# Stepwise substitution of a minibinder against Ferritin A

The target was Ferritin A from Bacteroidales.

Target sequence: MDKRIENAMNELINTEIWSTGLYLSLQVYFEDERLPILSSWLNSQAQDNMNKVYQMMNRICHDGGCVVINEMKRDTHEWTTPLNALNELLEHEQYISRQVNTFLILCWNVSMSFHSFISGLYADRIYVSTAFMELLRILAKENERKLPYF

Starting minibinder sequence: MAKKIKKNDDGDFTMEDYAEVLREAKKNPGKLSPQAVAVLALMAAQGMTEEEIEKEYEKRKKR

Computed backbone of the complex, before any changes:
Amino acid sequence: MDKRIENAMNELINTEIWSTGLYLSLQVYFEDERLPILSSWLNSQAQDNMNKVYQMMNRICHDGGCVVINEMKRDTHEWTTPLNALNELLEHEQYISRQVNTFLILCWNVSMSFHSFISGLYADRIYVSTAFMELLRILAKENERKLPYF
Amino acid sequence: MAKKIKKNDDGDFTMEDYAEVLREAKKNPGKLSPQAVAVLALMAAQGMTEEEIEKEYEKRKKR
């Protein structure tokens, strides 16, 4: 297995494990804020994040690589407002989008087999990216109303 | 979603839009459309609860 792909896939595995923890924490927060439908959606996304982890781990093992799971300090965030919680979610989604895109470029240049694997695994990202883009547009409009801007 | 969400003249979502998204989302909460997720997140960002939206929709339906 190419070492560059192995390293980048292990980074993505660890990002997705952290993502799962974030989504589970957010689901608890939104349940407490009496938003059970949003809470249920976040639980479903956490499960999808772990399914990606299992598929990437299986692919590394099948291709003779080594899976590396990093130690993580769990930090309990106390979100004071739903907007504060949503901002953290949006920042995370921007980060993982850039990580996946960078990895797809690496795969395109090194191995079309891994490019196809990652493209298929993250095909559902259009749902999250579209929701994220709508949310970012709304938040930017709120800030524009408060500042002189053109 | 069976219906496309429509903006009012100012480009903002109406209370009826929020209530419709909420009712559709209750049918399958694990598989929301991207637009439904964005509308629910906007609702949360504005400090509204699902109960408040349902009450306001029922109130308007009786007028």

All structures and binding effects described here were predicted by computation, and none was measured.

## Step 1. Leu22→Trp/Val37→Tyr

Binder Leu22, in helix 1, only grazed target Ile37, while binder Val37, in helix 2, rested against target Trp41 and Ala131. The predicted consequence of making both aromatic was weakened binding, and the starting design remained the parent sequence. The variant could not be placed reliably on the target. Tyrosine may have been too large for the space that valine occupied, although the tryptophan could also have been responsible.

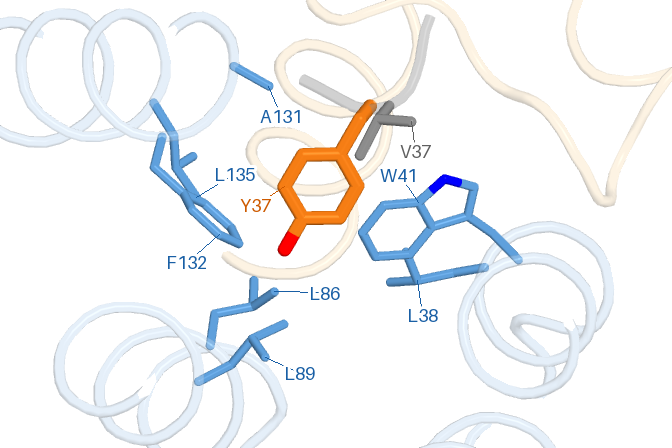
Binder Val37→Tyr near target Trp41, Ala131 and Phe132, with the old side chain in gray, the new one in orange and target residues in blue. Here and below, any dashes link polar atoms that lie close in one sampled model; only those that persist from model to model count as bonds in the text.

## Step 2. Ala41→Ser/Glu50→Lys

Binder Ala41, in helix 2, contacted target Leu86 and Leu135. Binder Glu50, in helix 3, lay against target Leu35, Pro36 and Ile37 and hydrogen-bonded to the Ile37 backbone. The computed effect on affinity was strongly detrimental, and the parent sequence was kept. No dependable binding mode emerged. Serine presumably brought a hydroxyl into nonpolar surroundings, and lysine could not accept a hydrogen bond as glutamate can.

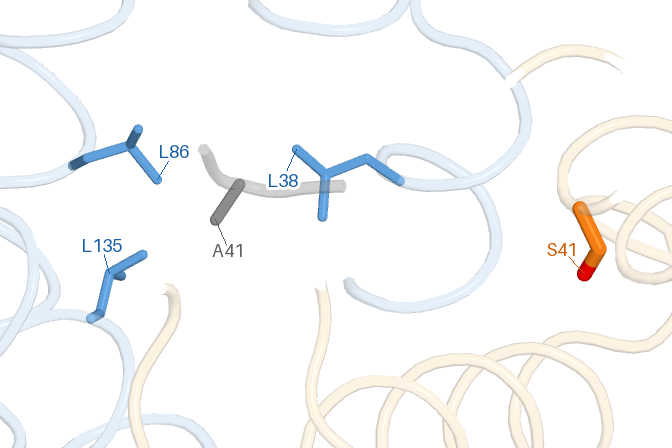
Binder Ala41→Ser, superimposed on the parent pose, with target Leu38, Leu86 and Leu135.

## Step 3. Pro34→Leu/Glu50→Trp

Binder Pro34, in helix 2, touched target Tyr127, Thr130 and Ala131, and binder Glu50 engaged the target segment from Leu35 to Ile37. The pair was predicted to be unfavorable for binding and was not retained. The position of the binder became uncertain. Loss of the carboxylate was a plausible cause, since such groups pair well with exposed backbone amides at the start of a helix, where target Ile37 sat.

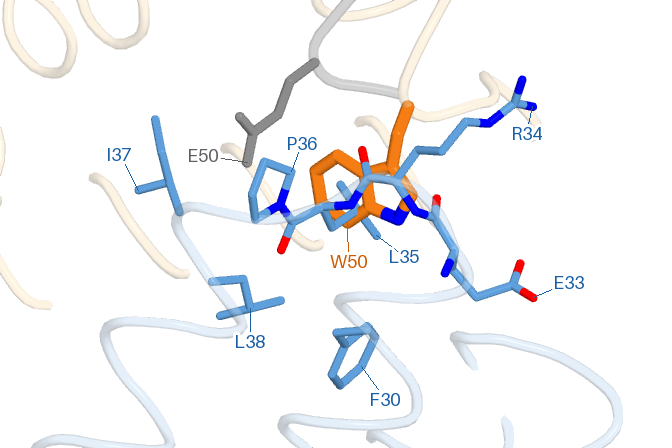
Binder Glu50→Trp, superimposed on the parent pose, with target Arg34, Leu35, Pro36 and Ile37.

## Step 4. Leu42→Phe/Glu50→Arg

Binder Leu42, in helix 2, leaned on target Ile138, while binder Glu50 held the backbone of target Ile37. With both replaced, binding was expected to decrease sharply relative to the parent sequence, which was kept. No trustworthy contacts could be assigned. Arginine, like lysine, reversed the charge at binder position 50 and removed a hydrogen-bond acceptor, which may explain the loss, though the phenylalanine was not tested separately.

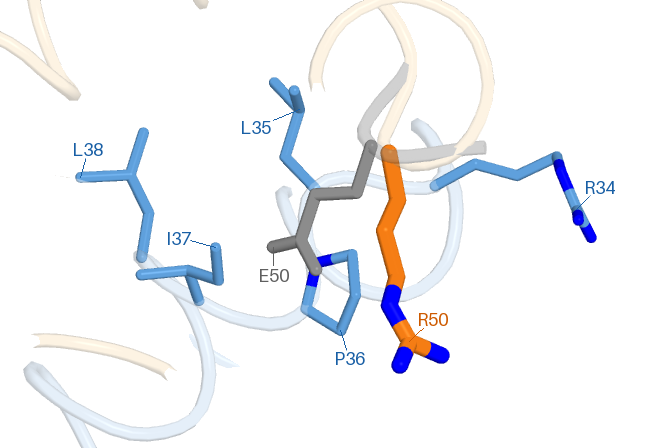
Binder Glu50→Arg beside the target segment from Arg34 to Leu38.

## Step 5. Ala38→Phe/Ala44→Met

Both alanines lay in binder helix 2, Ala38 against target Glu134 and Ala44 against target Phe30 and Leu35. Binding was predicted to be weakened relative to the parent sequence, and both alanines stayed. The modelled complex was poorly defined. Alanine lets a helix approach its partner closely, so either larger side chain could have held helix 2 away from the target.

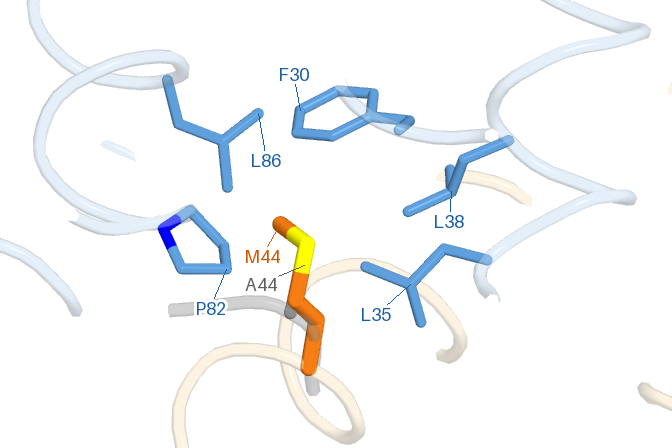
Binder Ala44→Met with target Phe30, Leu35, Leu38, Pro82 and Leu86.

## Step 6. Leu42→Lys/Gln46→Glu

In binder helix 2, Leu42 contacted target Ile138, whereas Gln46 had no consistent partner. With these substitutions, recognition of the target was predicted to improve, and the variant became the parent sequence.

Binder Lys42 kept the Ile138 contact and formed a salt bridge with target Glu142, and binder Leu40 gained contact with target Leu38. Lysine probably suited this boundary between nonpolar and acidic surface because it carries a positive charge on a hydrocarbon stem. Binder Glu46 lay near the like charge of target Glu142 and offered no evident benefit, but the substitutions were not separated.

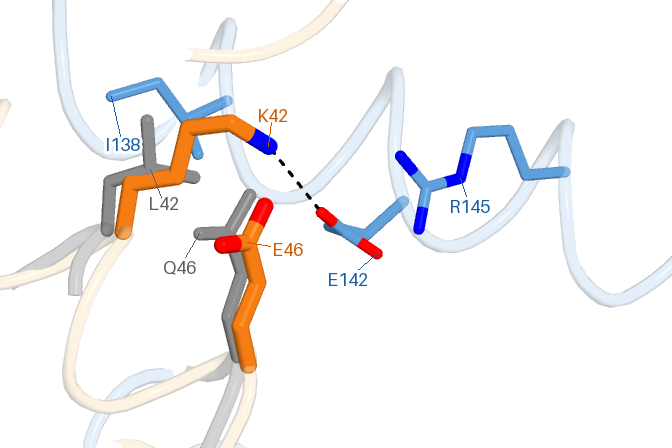
Binder Leu42→Lys/Gln46→Glu with target Ile138, Glu142 and Arg145.

## Step 7. Val37→Ala/Ala44→Arg

Binder Val37 sat against target Trp41 and Ala131, and binder Ala44 against target Leu35. The predicted consequence was greatly weakened binding, so the parent sequence stood. The binder found no reliable placement. Shortening the valine likely gave up nonpolar packing, while arginine introduced bulk and charge at a close hydrophobic contact.

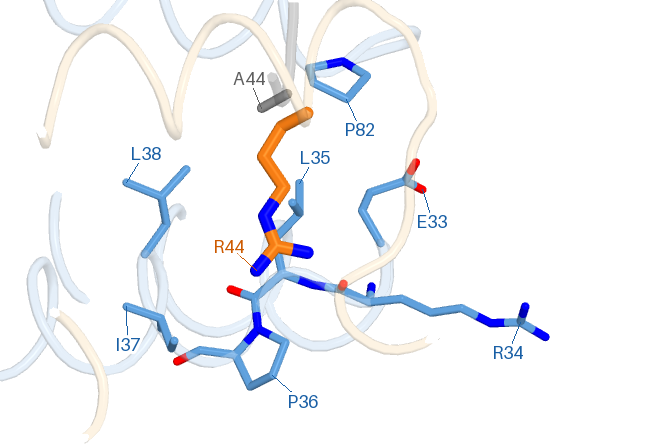
Binder Ala44→Arg, superimposed on the parent pose, with target Arg34, Leu35, Leu38 and Pro82.

## Step 8. Pro29→Leu/Lys42→Trp

Pro29, in a binder loop, brushed target Ile37, Ser40 and Trp41. Binder Lys42 touched target Ile138 and paired with target Glu142. The modelled effect on affinity was detrimental, and neither substitution was carried forward. The structure was too uncertain to interpret. Tryptophan could not have maintained the salt bridge, however, and removing proline may have loosened the loop.

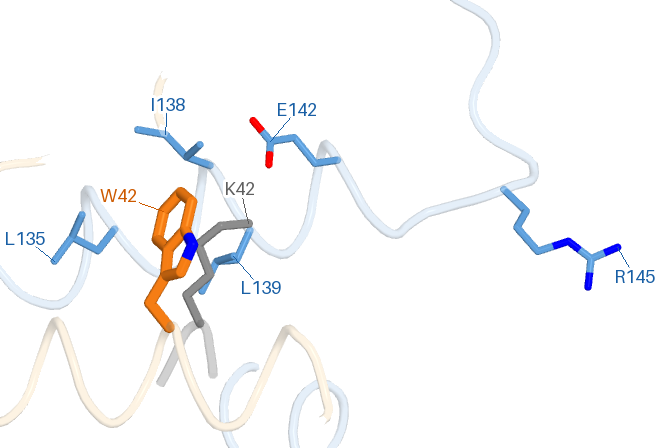
Binder Lys42→Trp with target Leu135, Ile138, Leu139 and Glu142.

## Step 9. Pro34→Glu/Ala38→Gly

Binder Pro34 met target Tyr127, Thr130 and Ala131, and binder Ala38 met target Glu134. The pair was computed to be unfavorable for binding, leaving the parent sequence in place.

Binder Glu34 hydrogen-bonded to target Tyr127 and still touched Ala131, but binder Gly38 only skimmed target Leu135. Binder Val37 exchanged target Ala131 for Phe132, and binder Leu22 and Leu40 lost target Ile37 and Leu38, respectively. The new hydrogen bond apparently did not offset the reduced packing, and glycine may also have destabilized the helix.

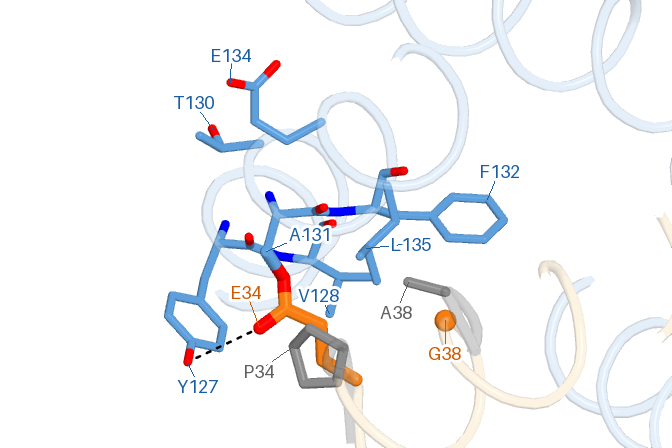
Binder Pro34→Glu/Ala38→Gly with target Tyr127, Ala131, Glu134 and Leu135.

## Step 10. Ala41→Phe/Ala45→Leu

Binder Ala41 contacted target Leu86 and Leu135. One helical turn away, binder Ala45 scarcely reached target Leu83, Leu86 and Leu139. Binding of the variant was expected to increase relative to the parent sequence, which it replaced.

Binder Phe41 engaged target Phe30, Leu38, Trp41, Leu86, Leu89, Phe132 and Leu135, and binder Leu45 settled against target Pro82, Leu83, Leu86 and Leu139. Binder Ala44 moved from target Leu35 to Phe30. Together, the larger side chains appeared to fill a hydrophobic groove between target helices that the alanines had left partly empty.

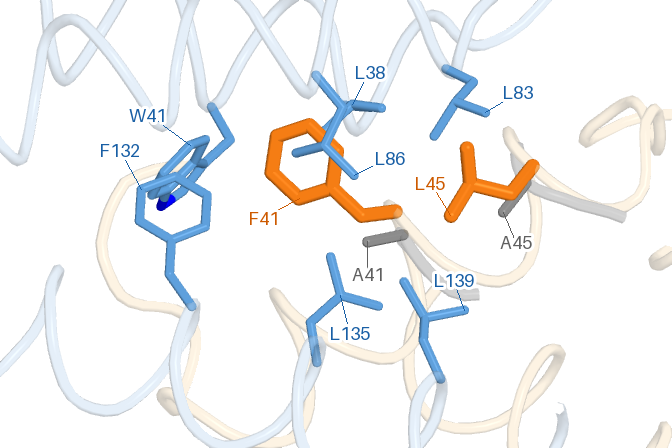
Binder Ala41→Phe/Ala45→Leu among target Leu38, Trp41, Leu83, Leu86, Phe132, Leu135 and Leu139.

## Step 11. Ala44→Ile/Leu45→Ala

Binder Ala44 touched target Phe30, and binder Leu45 touched target Pro82, Leu83, Leu86 and Leu139. Binding was predicted to be severely weakened relative to the parent sequence, which was retained. No credible arrangement of the complex was obtained. The β-branched isoleucine may have crowded a close approach to the target, while truncating the leucine removed neighboring nonpolar surface. This step alone could not distinguish the two effects.

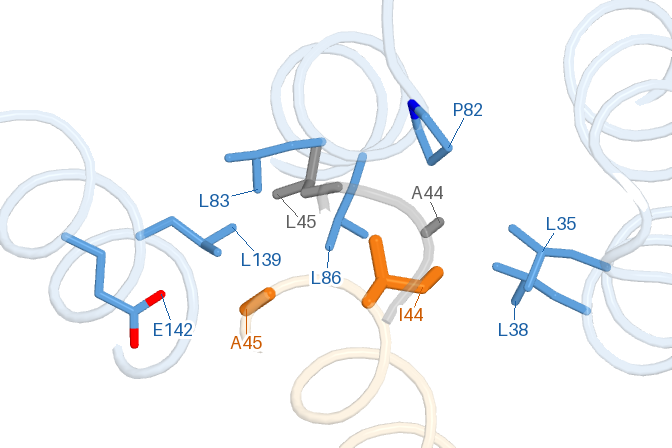
Binder Ala44→Ile/Leu45→Ala with target Leu35, Pro82, Leu83, Leu86 and Leu139.

## Step 12. Pro34→Phe/Glu50→Tyr

Binder Pro34 lay on target Tyr127, Thr130 and Ala131. Binder Glu50 contacted target Pro36 and Ile37 and shared a main-chain hydrogen bond with target Arg34. Recognition of the target was predicted to deteriorate markedly, and the variant was discarded. Its binding mode was unresolved. Every pair that replaced Glu50, whether with a basic or an aromatic residue, had now fared worse, which suggested a preference for glutamate without isolating it.

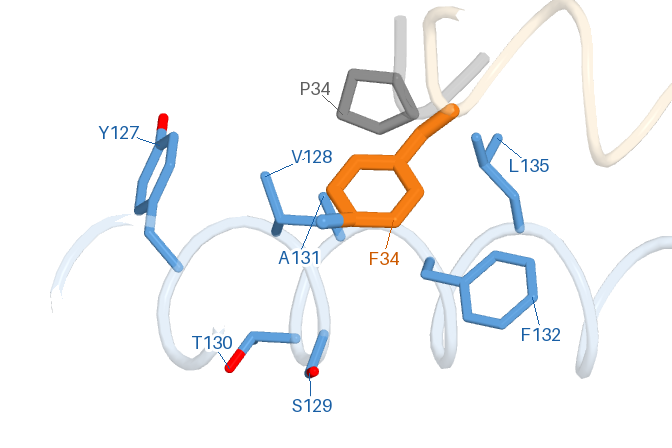
Binder Pro34→Phe with target Tyr127, Thr130, Ala131 and Phe132.

## Step 13. Ser33→Asp/Pro34→Ile

Binder Ser33, in the loop before helix 2, grazed target Tyr127, and binder Pro34 contacted target Tyr127, Thr130 and Ala131. The predicted consequence was roughly preserved binding, and the parent sequence was kept.

The binder shifted, leaving its Asp33 without a stable partner and its Ile34 against target Val128, Ala131 and Phe132. Binder Gly30 gained a backbone hydrogen bond to target Ser44, and binder Ala44 reached target Pro82. Binder Leu32, Val37 and Ala38 lost their interactions with target Tyr127, Ala131 and Glu134, respectively. Gains and losses seemingly balanced, indicating that proline was not essential.

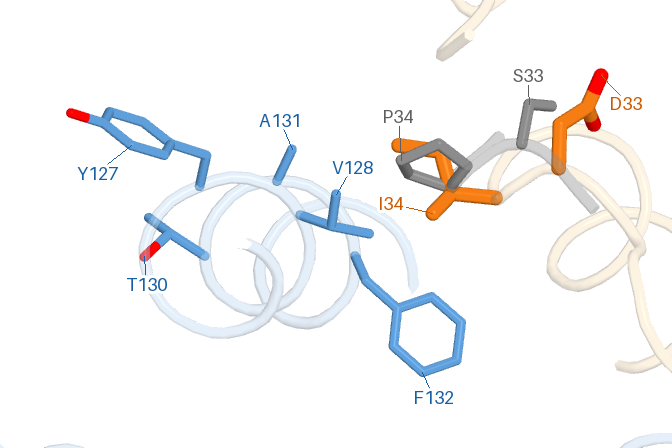
Binder Ser33→Asp/Pro34→Ile with target Tyr127, Val128, Ala131 and Phe132.

## Step 14. Asp12→Gln/Leu32→Phe

Both positions lay in binder loops. Asp12 formed a salt bridge with target Arg145, and Leu32 touched target Trp41 while its backbone hydrogen-bonded to target Tyr127. Essentially no effect on affinity was expected, and the pair was not adopted.

Binder Gln12 only brushed target Glu142, whereas binder Phe32 contacted target Ile37 and Trp41. The backbone of binder Gly30 bonded to target Ser44, and binder Gln35 reached target Glu134. These additions may have compensated for the salt bridge, or the bridge may have contributed little.

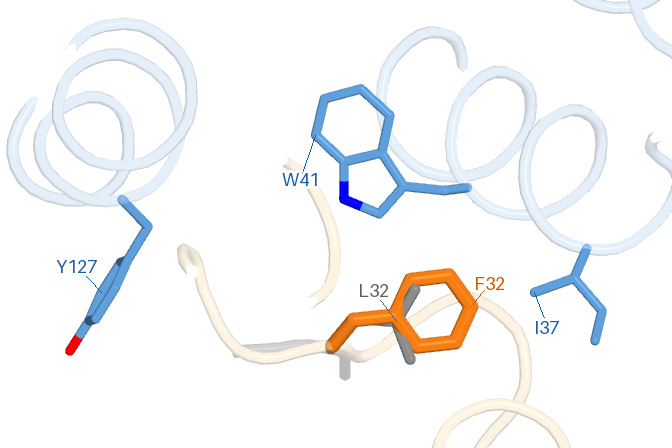
Binder Leu32→Phe with target Ile37, Trp41 and Tyr127.

## Step 15. Phe13→Thr/Phe41→Tyr

Phe13, in a binder loop, rested on target Ile138, and binder Phe41 occupied the hydrophobic groove around target Leu86. The pair was predicted to be unfavorable for binding, and both phenylalanines stayed.

Binder Thr13 hydrogen-bonded to target Glu142 through its backbone and side chain. Binder Tyr41 remained in the groove but lost target Phe30 and Leu89, and binder Leu45 lost target Pro82. Burying a hydroxyl among nonpolar residues was probably costly, although removal of Phe13 could have contributed.

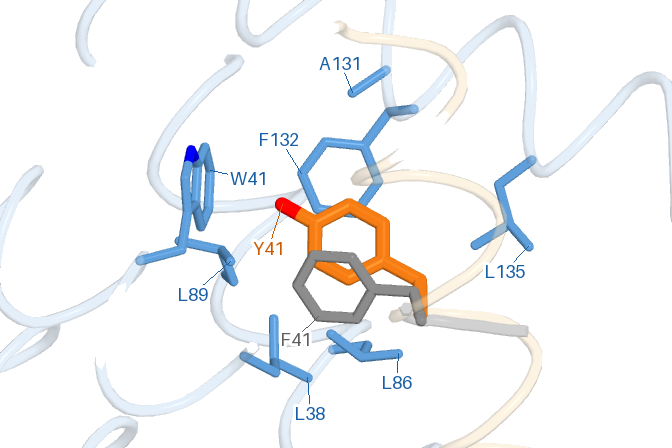
Binder Phe41→Tyr among target Leu38, Trp41, Leu86, Leu89, Phe132 and Leu135.

## Step 16. Ala25→Tyr/Met48→Tyr

Binder Ala25, in helix 1, contacted target Ile37, and binder Met48, in the loop after helix 2, lightly touched target Leu35. Binding was expected to increase relative to the parent sequence, and both tyrosines were carried forward.

Binder Tyr25 still contacted target Ile37, and binder Tyr48 still made only glancing contact with target Leu35. Binder Ala44 gained target Pro82, while binder Phe41 and Lys42 lost target Trp41 and Ile138, respectively. These contacts did not explain the improvement.

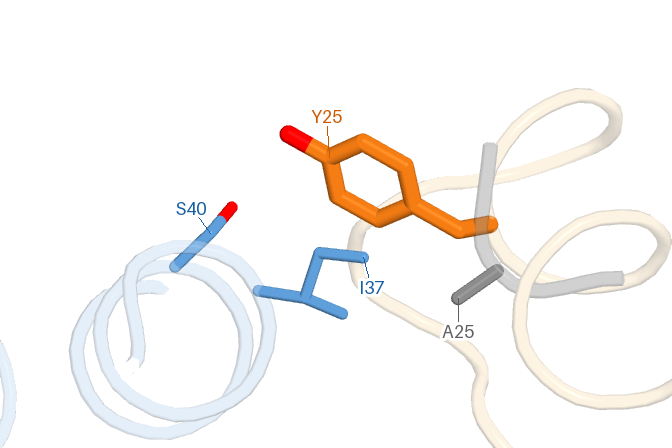
Binder Ala25→Tyr with target Ile37 and Ser40.

## Step 17. Leu40→Tyr/Phe41→Val

In binder helix 2, Leu40 lay against target Ile37 and Leu38, and Phe41 against target Phe30, Leu38, Leu86, Leu89 and Leu136. Binding was computed to be much weaker than for the parent sequence, which stood. The variant had no well-defined position on the target. Valine was probably too short to fill the groove, and tyrosine may have fitted poorly beside it.

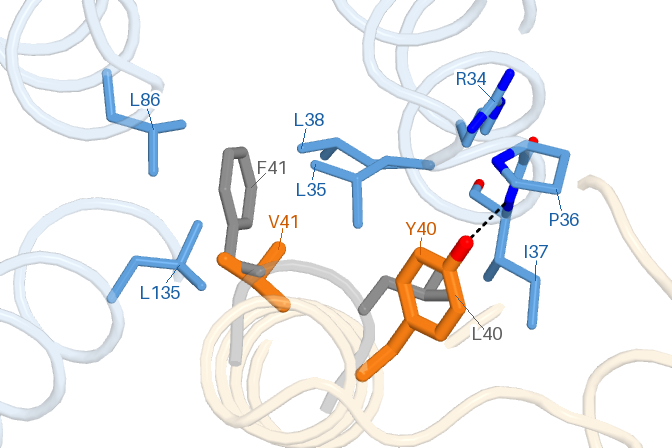
Binder Leu40→Tyr/Phe41→Val with target Leu35, Ile37, Leu38, Leu86 and Leu135.

## Step 18. Leu45→Ala/Glu46→His

Binder Leu45 contacted target Pro82, Leu83, Leu86 and Asn143, while binder Glu46 had no persistent partner. Recognition of the target was predicted to continue largely unaltered, and the parent sequence was retained.

In a shifted pose, binder Ala45 skimmed target Leu83, Leu86 and Ile138, and binder His46 grazed target Glu142. Binder Phe41 traded target Phe30 for Trp41 and Ala131, binder Ala44 lost target Pro82, and binder Glu50 lost its hydrogen bond to the backbone of target Leu38. Repositioning, or removal of a negative charge near Glu142, may have offset the smaller side chain. Tolerance of Ala45 here pointed to binder Ile44 as the likelier liability in step 11.

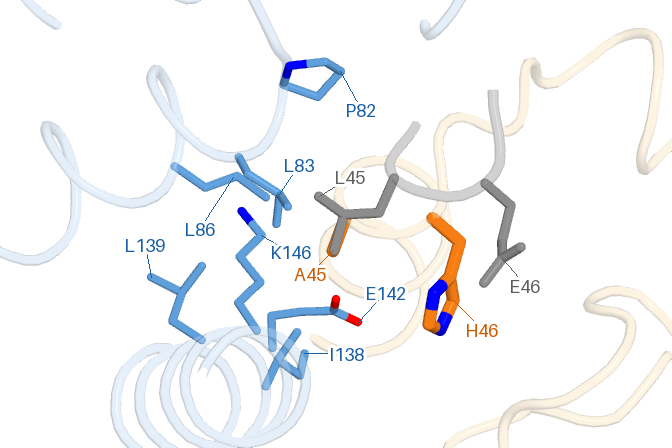
Binder Leu45→Ala/Glu46→His with target Pro82, Leu83, Leu86, Ile138 and Glu142.

## Step 19. Tyr25→Ala/Pro29→Gly

Binder Tyr25 rested on target Ile37, and binder Pro29 brushed target Ser40 and Trp41. The predicted consequence was approximately preserved binding, and the parent sequence was kept.

Binder Ala25 maintained the Ile37 contact, and binder Gly29 had no steady partner. Binder Lys26 and Leu32 also reached target Ile37, and binder Phe13 reached target Ile138, while binder Leu40 and Met43 lost their packing. The result suggested that Tyr25 was dispensable and that Tyr48 may have mattered more in step 16, although the accompanying glycine left this uncertain.

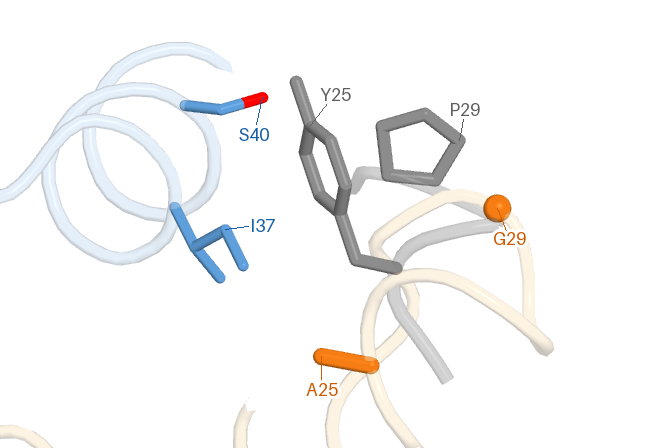
Binder Tyr25→Ala/Pro29→Gly with target Ile37 and Ser40.

## Final design and target preferences

The best design was the variant from step 16, which carried Ala25→Tyr/Ala41→Phe/Leu42→Lys/Ala45→Leu/Gln46→Glu/Met48→Tyr. It was predicted to bind far better than the starting design, and its interface was modelled with confidence.

Final minibinder sequence: MAKKIKKNDDGDFTMEDYAEVLREYKKNPGKLSPQAVAVLFKMALEGYTEEEIEKEYEKRKKR

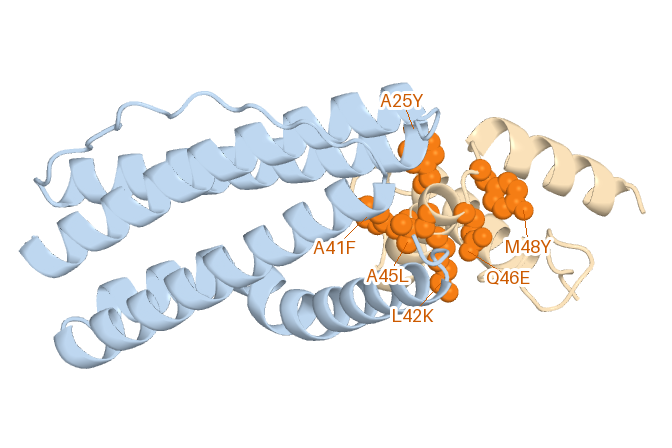
The whole final complex, with the target in pale blue, the binder in pale orange and side chains that differ from the starting design as orange spheres.

The predictions favored a nonpolar face on binder helix 2, matched in size to the target's groove. At its center, binder Phe41 contacted target Phe30, Leu38, Leu86, Leu89 and Leu136, and variants with alanine, serine, valine or tyrosine there fared worse. Leucine suited binder position 45, though alanine was tolerated alongside His46. Binder Val37 and Leu40 supplied flanking aliphatic contacts, and binder position 44, against target Phe30 and Pro82, did best as alanine.

Around this core, the predictions favored glutamate at binder position 50, hydrogen-bonded to the backbone of target Ile37 and Leu38. They also favored lysine over aromatic residues at binder position 42, although in the final complex it lay against target Leu139 without the earlier salt bridge. Binder positions 12, 25 and 32 to 34 accepted some variation.

Because all substitutions were paired, these individual preferences remained inferences. Within that limit, the predictions argued against a small or hydroxyl-bearing residue at binder position 41, added bulk at 44, a much larger or smaller residue at 37 or 38, and replacement of Glu50 with a basic or aromatic side chain.